# Minibinder variants against a DUF3052 domain-containing protein

The target is a bacterial DUF3052 domain-containing protein.

Target sequence: MIVLFVTERHGLQARLDEVRRGMAQDGGFWVAWPKRASKVPTDITDDVVREVALPSGLVDNKVCAIDEIWSGLRLVIRRENRRPAE

Starting binder sequence: PESVLLARRADGTTVRLYRLPEGLYELVMVFGGRPPSENMTLYVDDPNLLESALRAAYRMALRQLGVSPEEIEREVEAMLARFRAWYRRQQ

Predicted complex (target, then binder):
Amino acid sequence: MIVLFVTERHGLQARLDEVRRGMAQDGGFWVAWPKRASKVPTDITDDVVREVALPSGLVDNKVCAIDEIWSGLRLVIRRENRRPAE
Amino acid sequence: PESVLLARRADGTTVRLYRLPEGLYELVMVFGGRPPSENMTLYVDDPNLLESALRAAYRMALRQLGVSPEEIEREVEAMLARFRAWYRRQQ
């Protein structure tokens, strides 16, 4: 299981591409970002995660609170974009 | 690559933190007696939030292993103490 902790949209995009290259085609990974209530500065929301993930062929299938600071969203490769691992 | 062992449990669980290029940190948790597909890997690219992310992740892992709340807090504090000592030496 992979979890990517991020606070900035730019960092999310760069790391997401690296994680996707290493993902199993039927696997998934988590993105974690600070909750609004945590008061940690961030430009990431659940909508931002979805927006950044879509061009890479990723969609979410689960959202939850991880703890009092972090929200989490699980991304998977869209079925039509999956390829055999090399 | 620079790394530190942050925890080793009697059940075979290990927790190791790697410092990667461009300010990225990778935490790898391996669970004894479990297949590698159950390993947990984290990436954190904000050092100011690194401790918070490590706490959240290790708590989540220990809960999944069925560890009591009391033991979770002791294990997390011990792990974070090792992280702080190692991180201070990196500065």
């Amino acid at each position: 299981m992979i979890v990517l902790f991020v606070t900035e949209r730019h960092g999310l995009q760069a790391r997401l591409d690296e994680v996707r290259r290493g993902m199993a085609q039927d696997g998934g990974f988590w993105v974690a970002w600070p909750k609004r209530a945590s008061k940690v500065p961030t430009d990431i929301t659940d909508d931002v995660v979805r927006e950044v993930a879509l061009p890479s062929g990723l969609v979410d299938n689960k959202v939850c609170a991880i703890d009092e600071i972090w929200s989490g969203l699980r991304l998977v490769i869209r079925r039509e974009n999956r390829r055999p691992a090399e | 690559p620079e790394s530190v062992l942050l925890a080793r449990r009697a059940d075979g669980t290990t927790v190791r933190l790697y410092r990667l290029p461009e300010g990225l940190y990778e935490l790898v948790m391996v669970f004894g007696g479990r297949p590698p597909s159950e390993n947990m890997t984290l990436y954190v690219d904000d050092p100011n939030l690194l401790e918070s992310a490590l706490r959240a992740a290790y708590r989540m892992a220990l809960r999944q292993l069925g560890v009591s709340p009391e033991e979770i807090e002791r294990e997390v504090e011990a792990m974070l103490a090792r992280f702080r000592a190692w991180y201070r030496r990196q500065q």

All structures, and the effect of each change, are computed rather than measured.

## Strand 4 and the binder's loops

The M40F variant is predicted to bind about as strongly as the starting design, which remains the reference. On binder strand 4, M40 packs against target M1. Phenylalanine also reaches target V3, and binder M60 meets target I66, but the added hydrophobic contact brings no evident benefit.

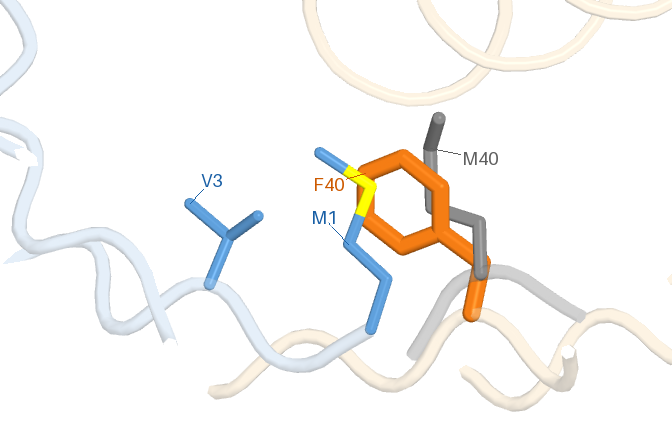
M40F beside target M1 and V3, with the old side chain in gray, the new one in orange and target residues in blue. Dashes in these pictures mark polar contacts in a single prediction; the discussion ignores those that don't recur across predictions.

Against the target, the N39W variant is expected to perform on par with the reference, and is not kept. This loop position hydrogen-bonds to target M1 through the backbone, a bond that tryptophan preserves.

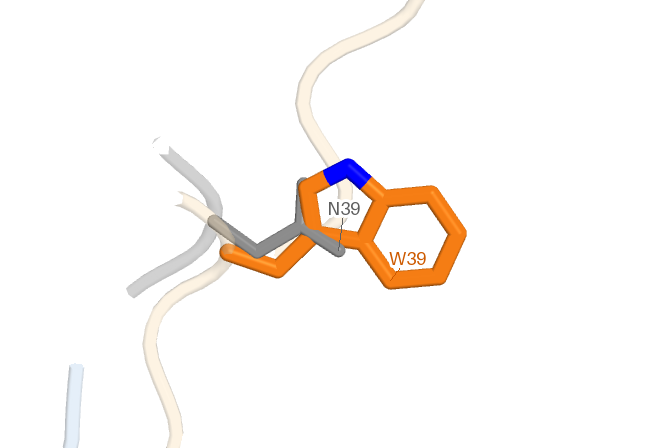
N39W, with no target residue near enough to be drawn.

The modelled interaction is essentially unaffected by D45S, so the reference stands. The loop aspartate only grazes target F5, V6, G11 and R15, and serine grazes F5 alone, suggesting there is little to lose in this background.

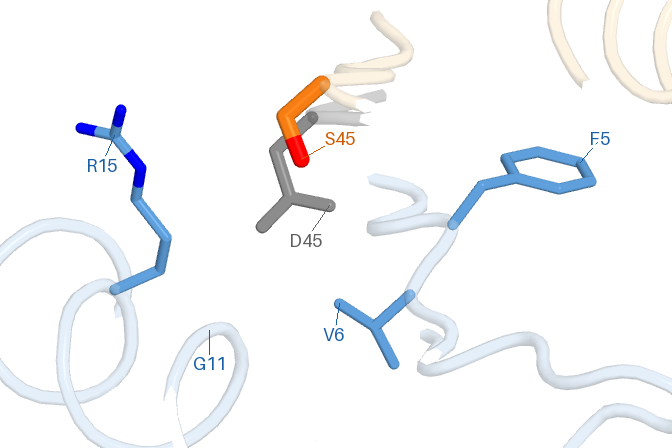
D45S with target F5, V6, G11 and R15.

If E22I is made, the binder is predicted to bind about equally well, and the change is set aside. Neither residue at this loop position holds a lasting contact with the target.

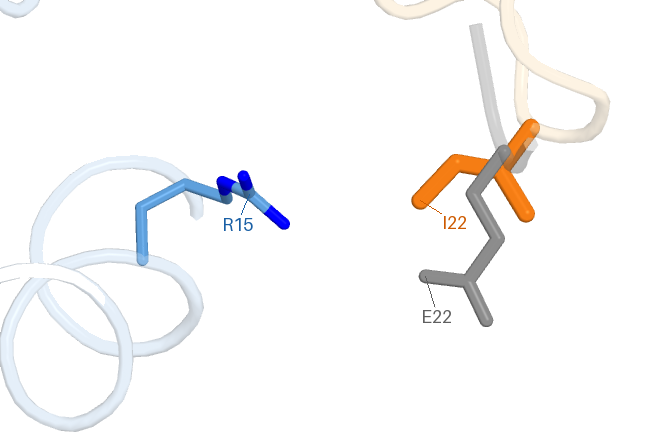
E22I with target R15.

## Helix 1 and the approach to strand 4

Relative to the reference, L49A improves predicted binding and is carried forward. On binder helix 1, L49 lies against target T7, V40 and W70, whereas alanine touches only W70. Contacts appear in the binder's loops: E22 forms a backbone hydrogen bond with target R15, D45 packs against that arginine, and D46 rests on target T7. The smaller side chain may let these loops settle closer to the target.

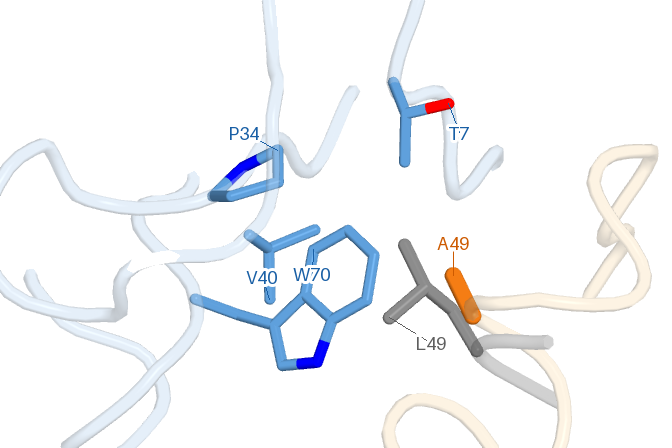
L49A with target T7, P34, V40 and W70.

On this prediction, N39Y would make binding much weaker, so the L49A design remains the reference. The backbone bond to target M1 disappears, tyrosine only brushes target M1, I2 and V3, and the binder shifts position. Binder M40 loses target M1, while binder E22 and L24 lose target R15. Disturbed pairing at this end of the strand is a plausible cause. Bulk alone is not, since tryptophan is tolerated in the starting background, and the contacts do not explain why the two aromatics differ.

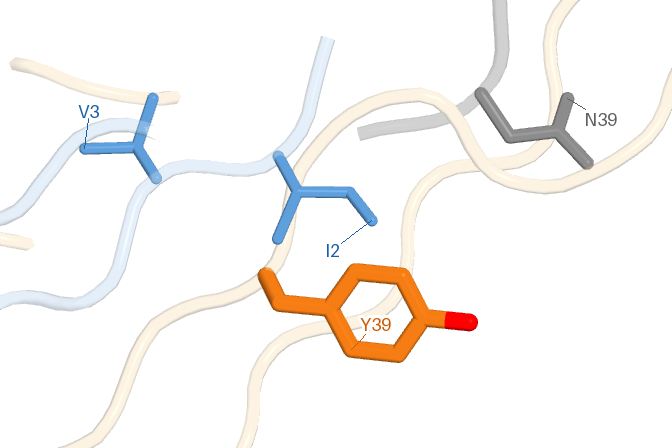
N39Y with target I2 and V3, the old binder laid onto the new pose.

The R59N variant is computed to bind about as strongly as the reference and is not adopted. On helix 1, R59 forms salt bridges with target D67 and E68, while asparagine has no stable partner. Binder E22 and D45 also give up contacts with target R15. The salt bridges seem to contribute little, as is common where water competes for charged groups.

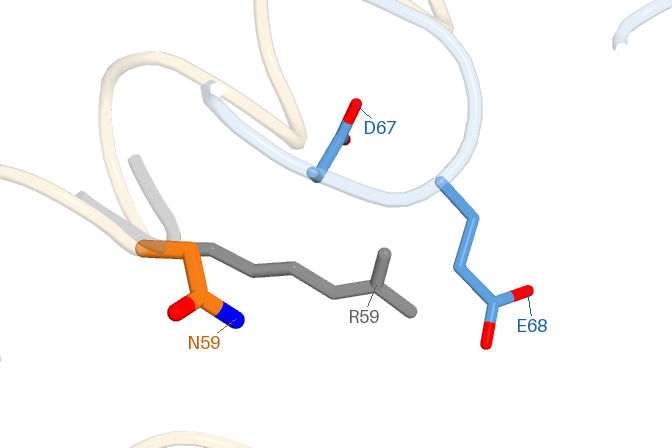
R59N with target D67 and E68.

## Strand 4, its flanking loops and the helices

The Y43H variant is predicted to perform far worse than the reference and is dropped. On strand 4, Y43 packs against target I2 and shares backbone hydrogen bonds with target V3 and F5. Histidine retains only the bond to F5. Binder V44 also loses its packing on target F5, and binder E22 and L24 part from target R15. A more polar side chain may be less able to support strand pairing along this hydrophobic stretch.

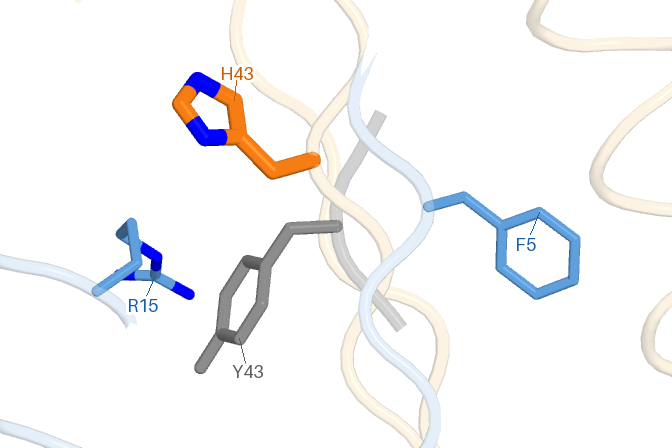
Y43H with target F5 and R15, the old binder laid onto the new pose.

The computed interaction is about the same with E70A, leaving the reference as it is. This binder position lies on helix 2, where neither glutamate nor alanine consistently reaches the target.

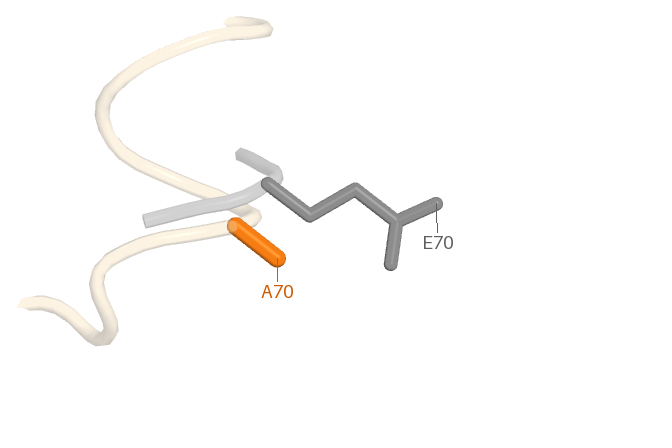
E70A, with no target residue close enough to show.

If D46Q is made, binding is expected to weaken, so aspartate stays. In the loop after strand 4, both residues hydrogen-bond to target T7 and pack against it, and the longer glutamine also reaches target E8. Binder Y43 gains target L4, but target R15 loses its hydrogen bond to binder E22 and its packing and salt bridge with binder D45. The loop may fit less well, although the tolerated R59N change shows that losing some R15 contacts need not be costly.

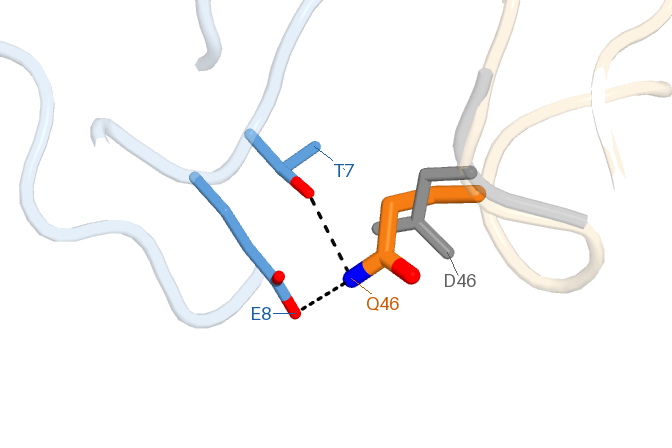
D46Q with target T7 and E8.

Compared with the reference, A56L gives far weaker predicted binding and is not retained. On helix 1, A56 sits against target F5 and W70. Leucine keeps both and adds target I66 and D67, but binder S52 loses its backbone hydrogen bond to target W70, and binder R59 its salt bridge to target D67. The larger side chain probably props the helix away from the aromatic surface, despite touching more residues.

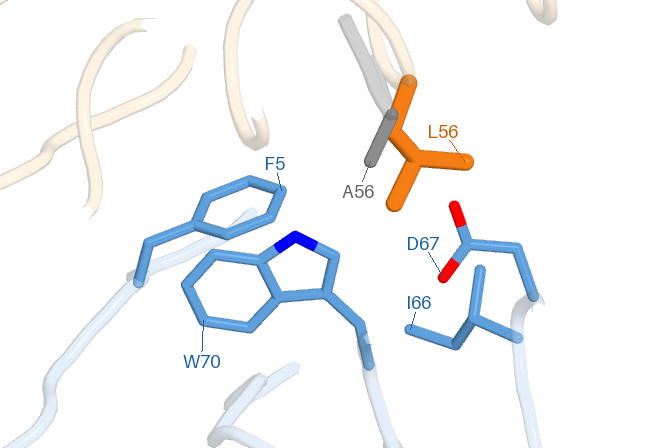
A56L with target F5, I66, D67 and W70.

On this prediction, L42V would make binding stronger, and L49A/L42V becomes the reference. Leucine and valine at this strand 4 position both pack against target V3 and F5. The gains lie elsewhere: binder D45 adds a backbone hydrogen bond with target F5, and binder M60 contacts target I66. Valine is compact and β-branched, which suits a strand and may allow the pairing to extend. The M60 contact is a less likely cause, because it also appears with M40F to no advantage.

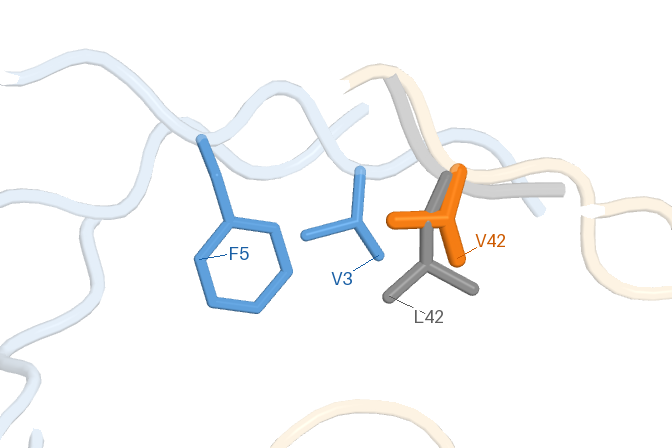
L42V with target V3 and F5.

The Y43I variant is predicted to bind about as strongly as the new reference, which keeps its tyrosine. Isoleucine trades packing on target I2 and V19 for target L4, and preserves the backbone bonds to target V3 and F5. Binder V42 loses target V3, and binder E22 and D45 lose polar contacts with target R15, without evident cost. Taken with Y43H, this suggests that hydrophobic character and intact pairing matter more than an aromatic ring.

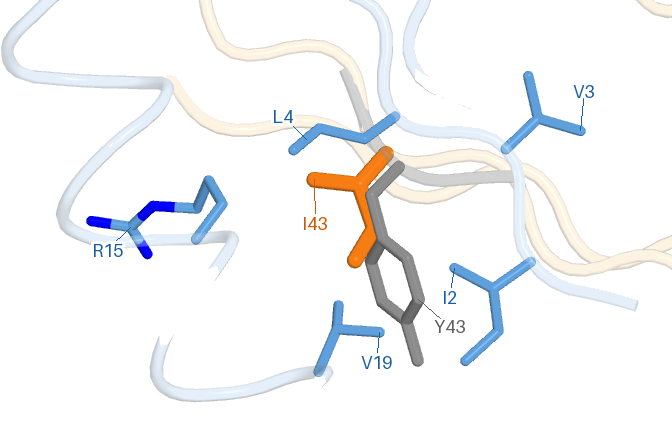
Y43I with target I2, V3, L4, R15 and V19.

Against the target, the A61G variant is modelled as on par with the reference and is not carried forward. Neither residue at this helix 1 position makes a persistent contact with the target.

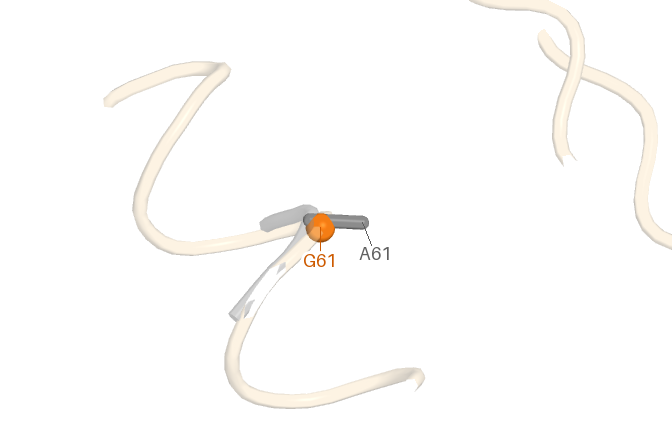
A61G, with no target residue near enough to appear.

The predicted interaction suffers greatly with A53L, and the change is discarded. On helix 1, A53 fits against target F5 and W70. With leucine, the binder cannot be placed reliably on the target, so the new contacts are unknown. Crowding is a reasonable inference, given the result for A56L about one helical turn away.

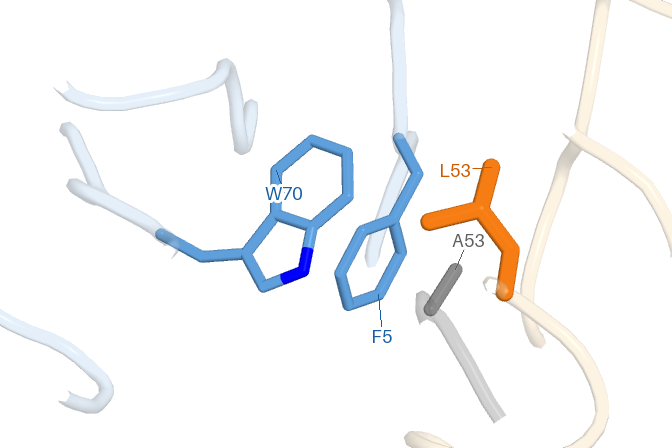
A53L with target F5 and W70.

If R59E is made, the binder is expected to bind about equally well, and the reference is unchanged. Salt bridges to target D67 and E68 give way to a negative charge close to D67. Tolerance of both charge removal and charge reversal suggests that this acidic patch matters little.

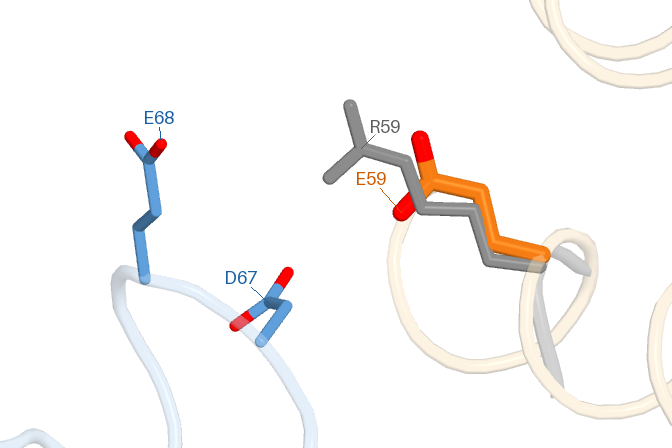
R59E with target D67 and E68.

On this prediction, N39D would make binding little different, and it is not kept. Aspartate, like asparagine and tryptophan, maintains the backbone bond to target M1, consistent with that bond mattering more than any particular side chain.

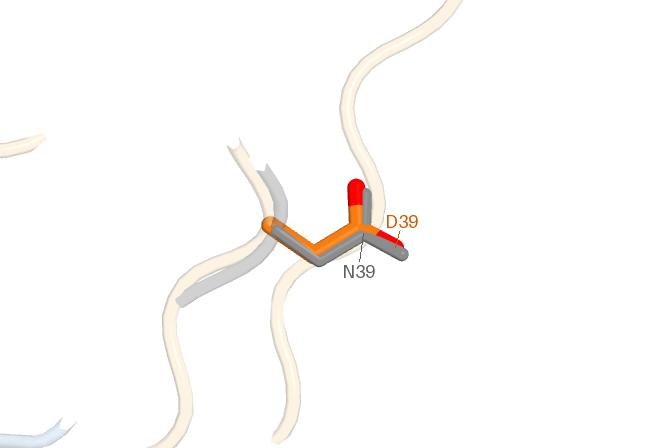
N39D, with no target residue within drawing range.

## The interface as a whole

The best design is L49A/L42V. It is predicted to bind far better than the starting design, and its interface is modelled with confidence.

Final binder sequence: PESVLLARRADGTTVRLYRLPEGLYELVMVFGGRPPSENMTVYVDDPNALESALRAAYRMALRQLGVSPEEIEREVEAMLARFRAWYRRQQ

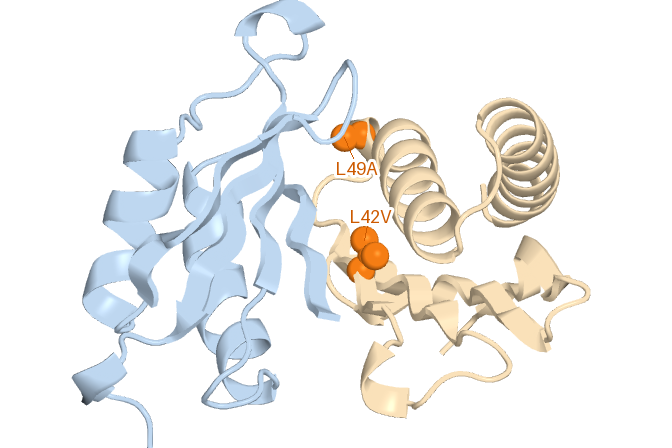
The final complex, with the target in pale blue, the binder in pale orange and the side chains changed by L42V and L49A as orange spheres.

The predictions favor a binder that pairs along the target's first strand, with backbone hydrogen bonds from binder positions 39, 41, 43 and 45 to target M1, V3 and F5. Valine is preferred to leucine at binder position 42, and position 43 suits a largely hydrophobic residue such as tyrosine or isoleucine. At binder position 46, beside target T7, aspartate is preferred to glutamine.

They also favor small side chains where helix 1 faces target F5 and W70: alanine outperforms leucine at each of binder positions 49, 53 and 56. Charge at binder position 59 and an aromatic ring at position 40 make little predicted difference. The changes to avoid are added bulk on that helix face and those that disrupt backbone pairing, as N39Y and Y43H do.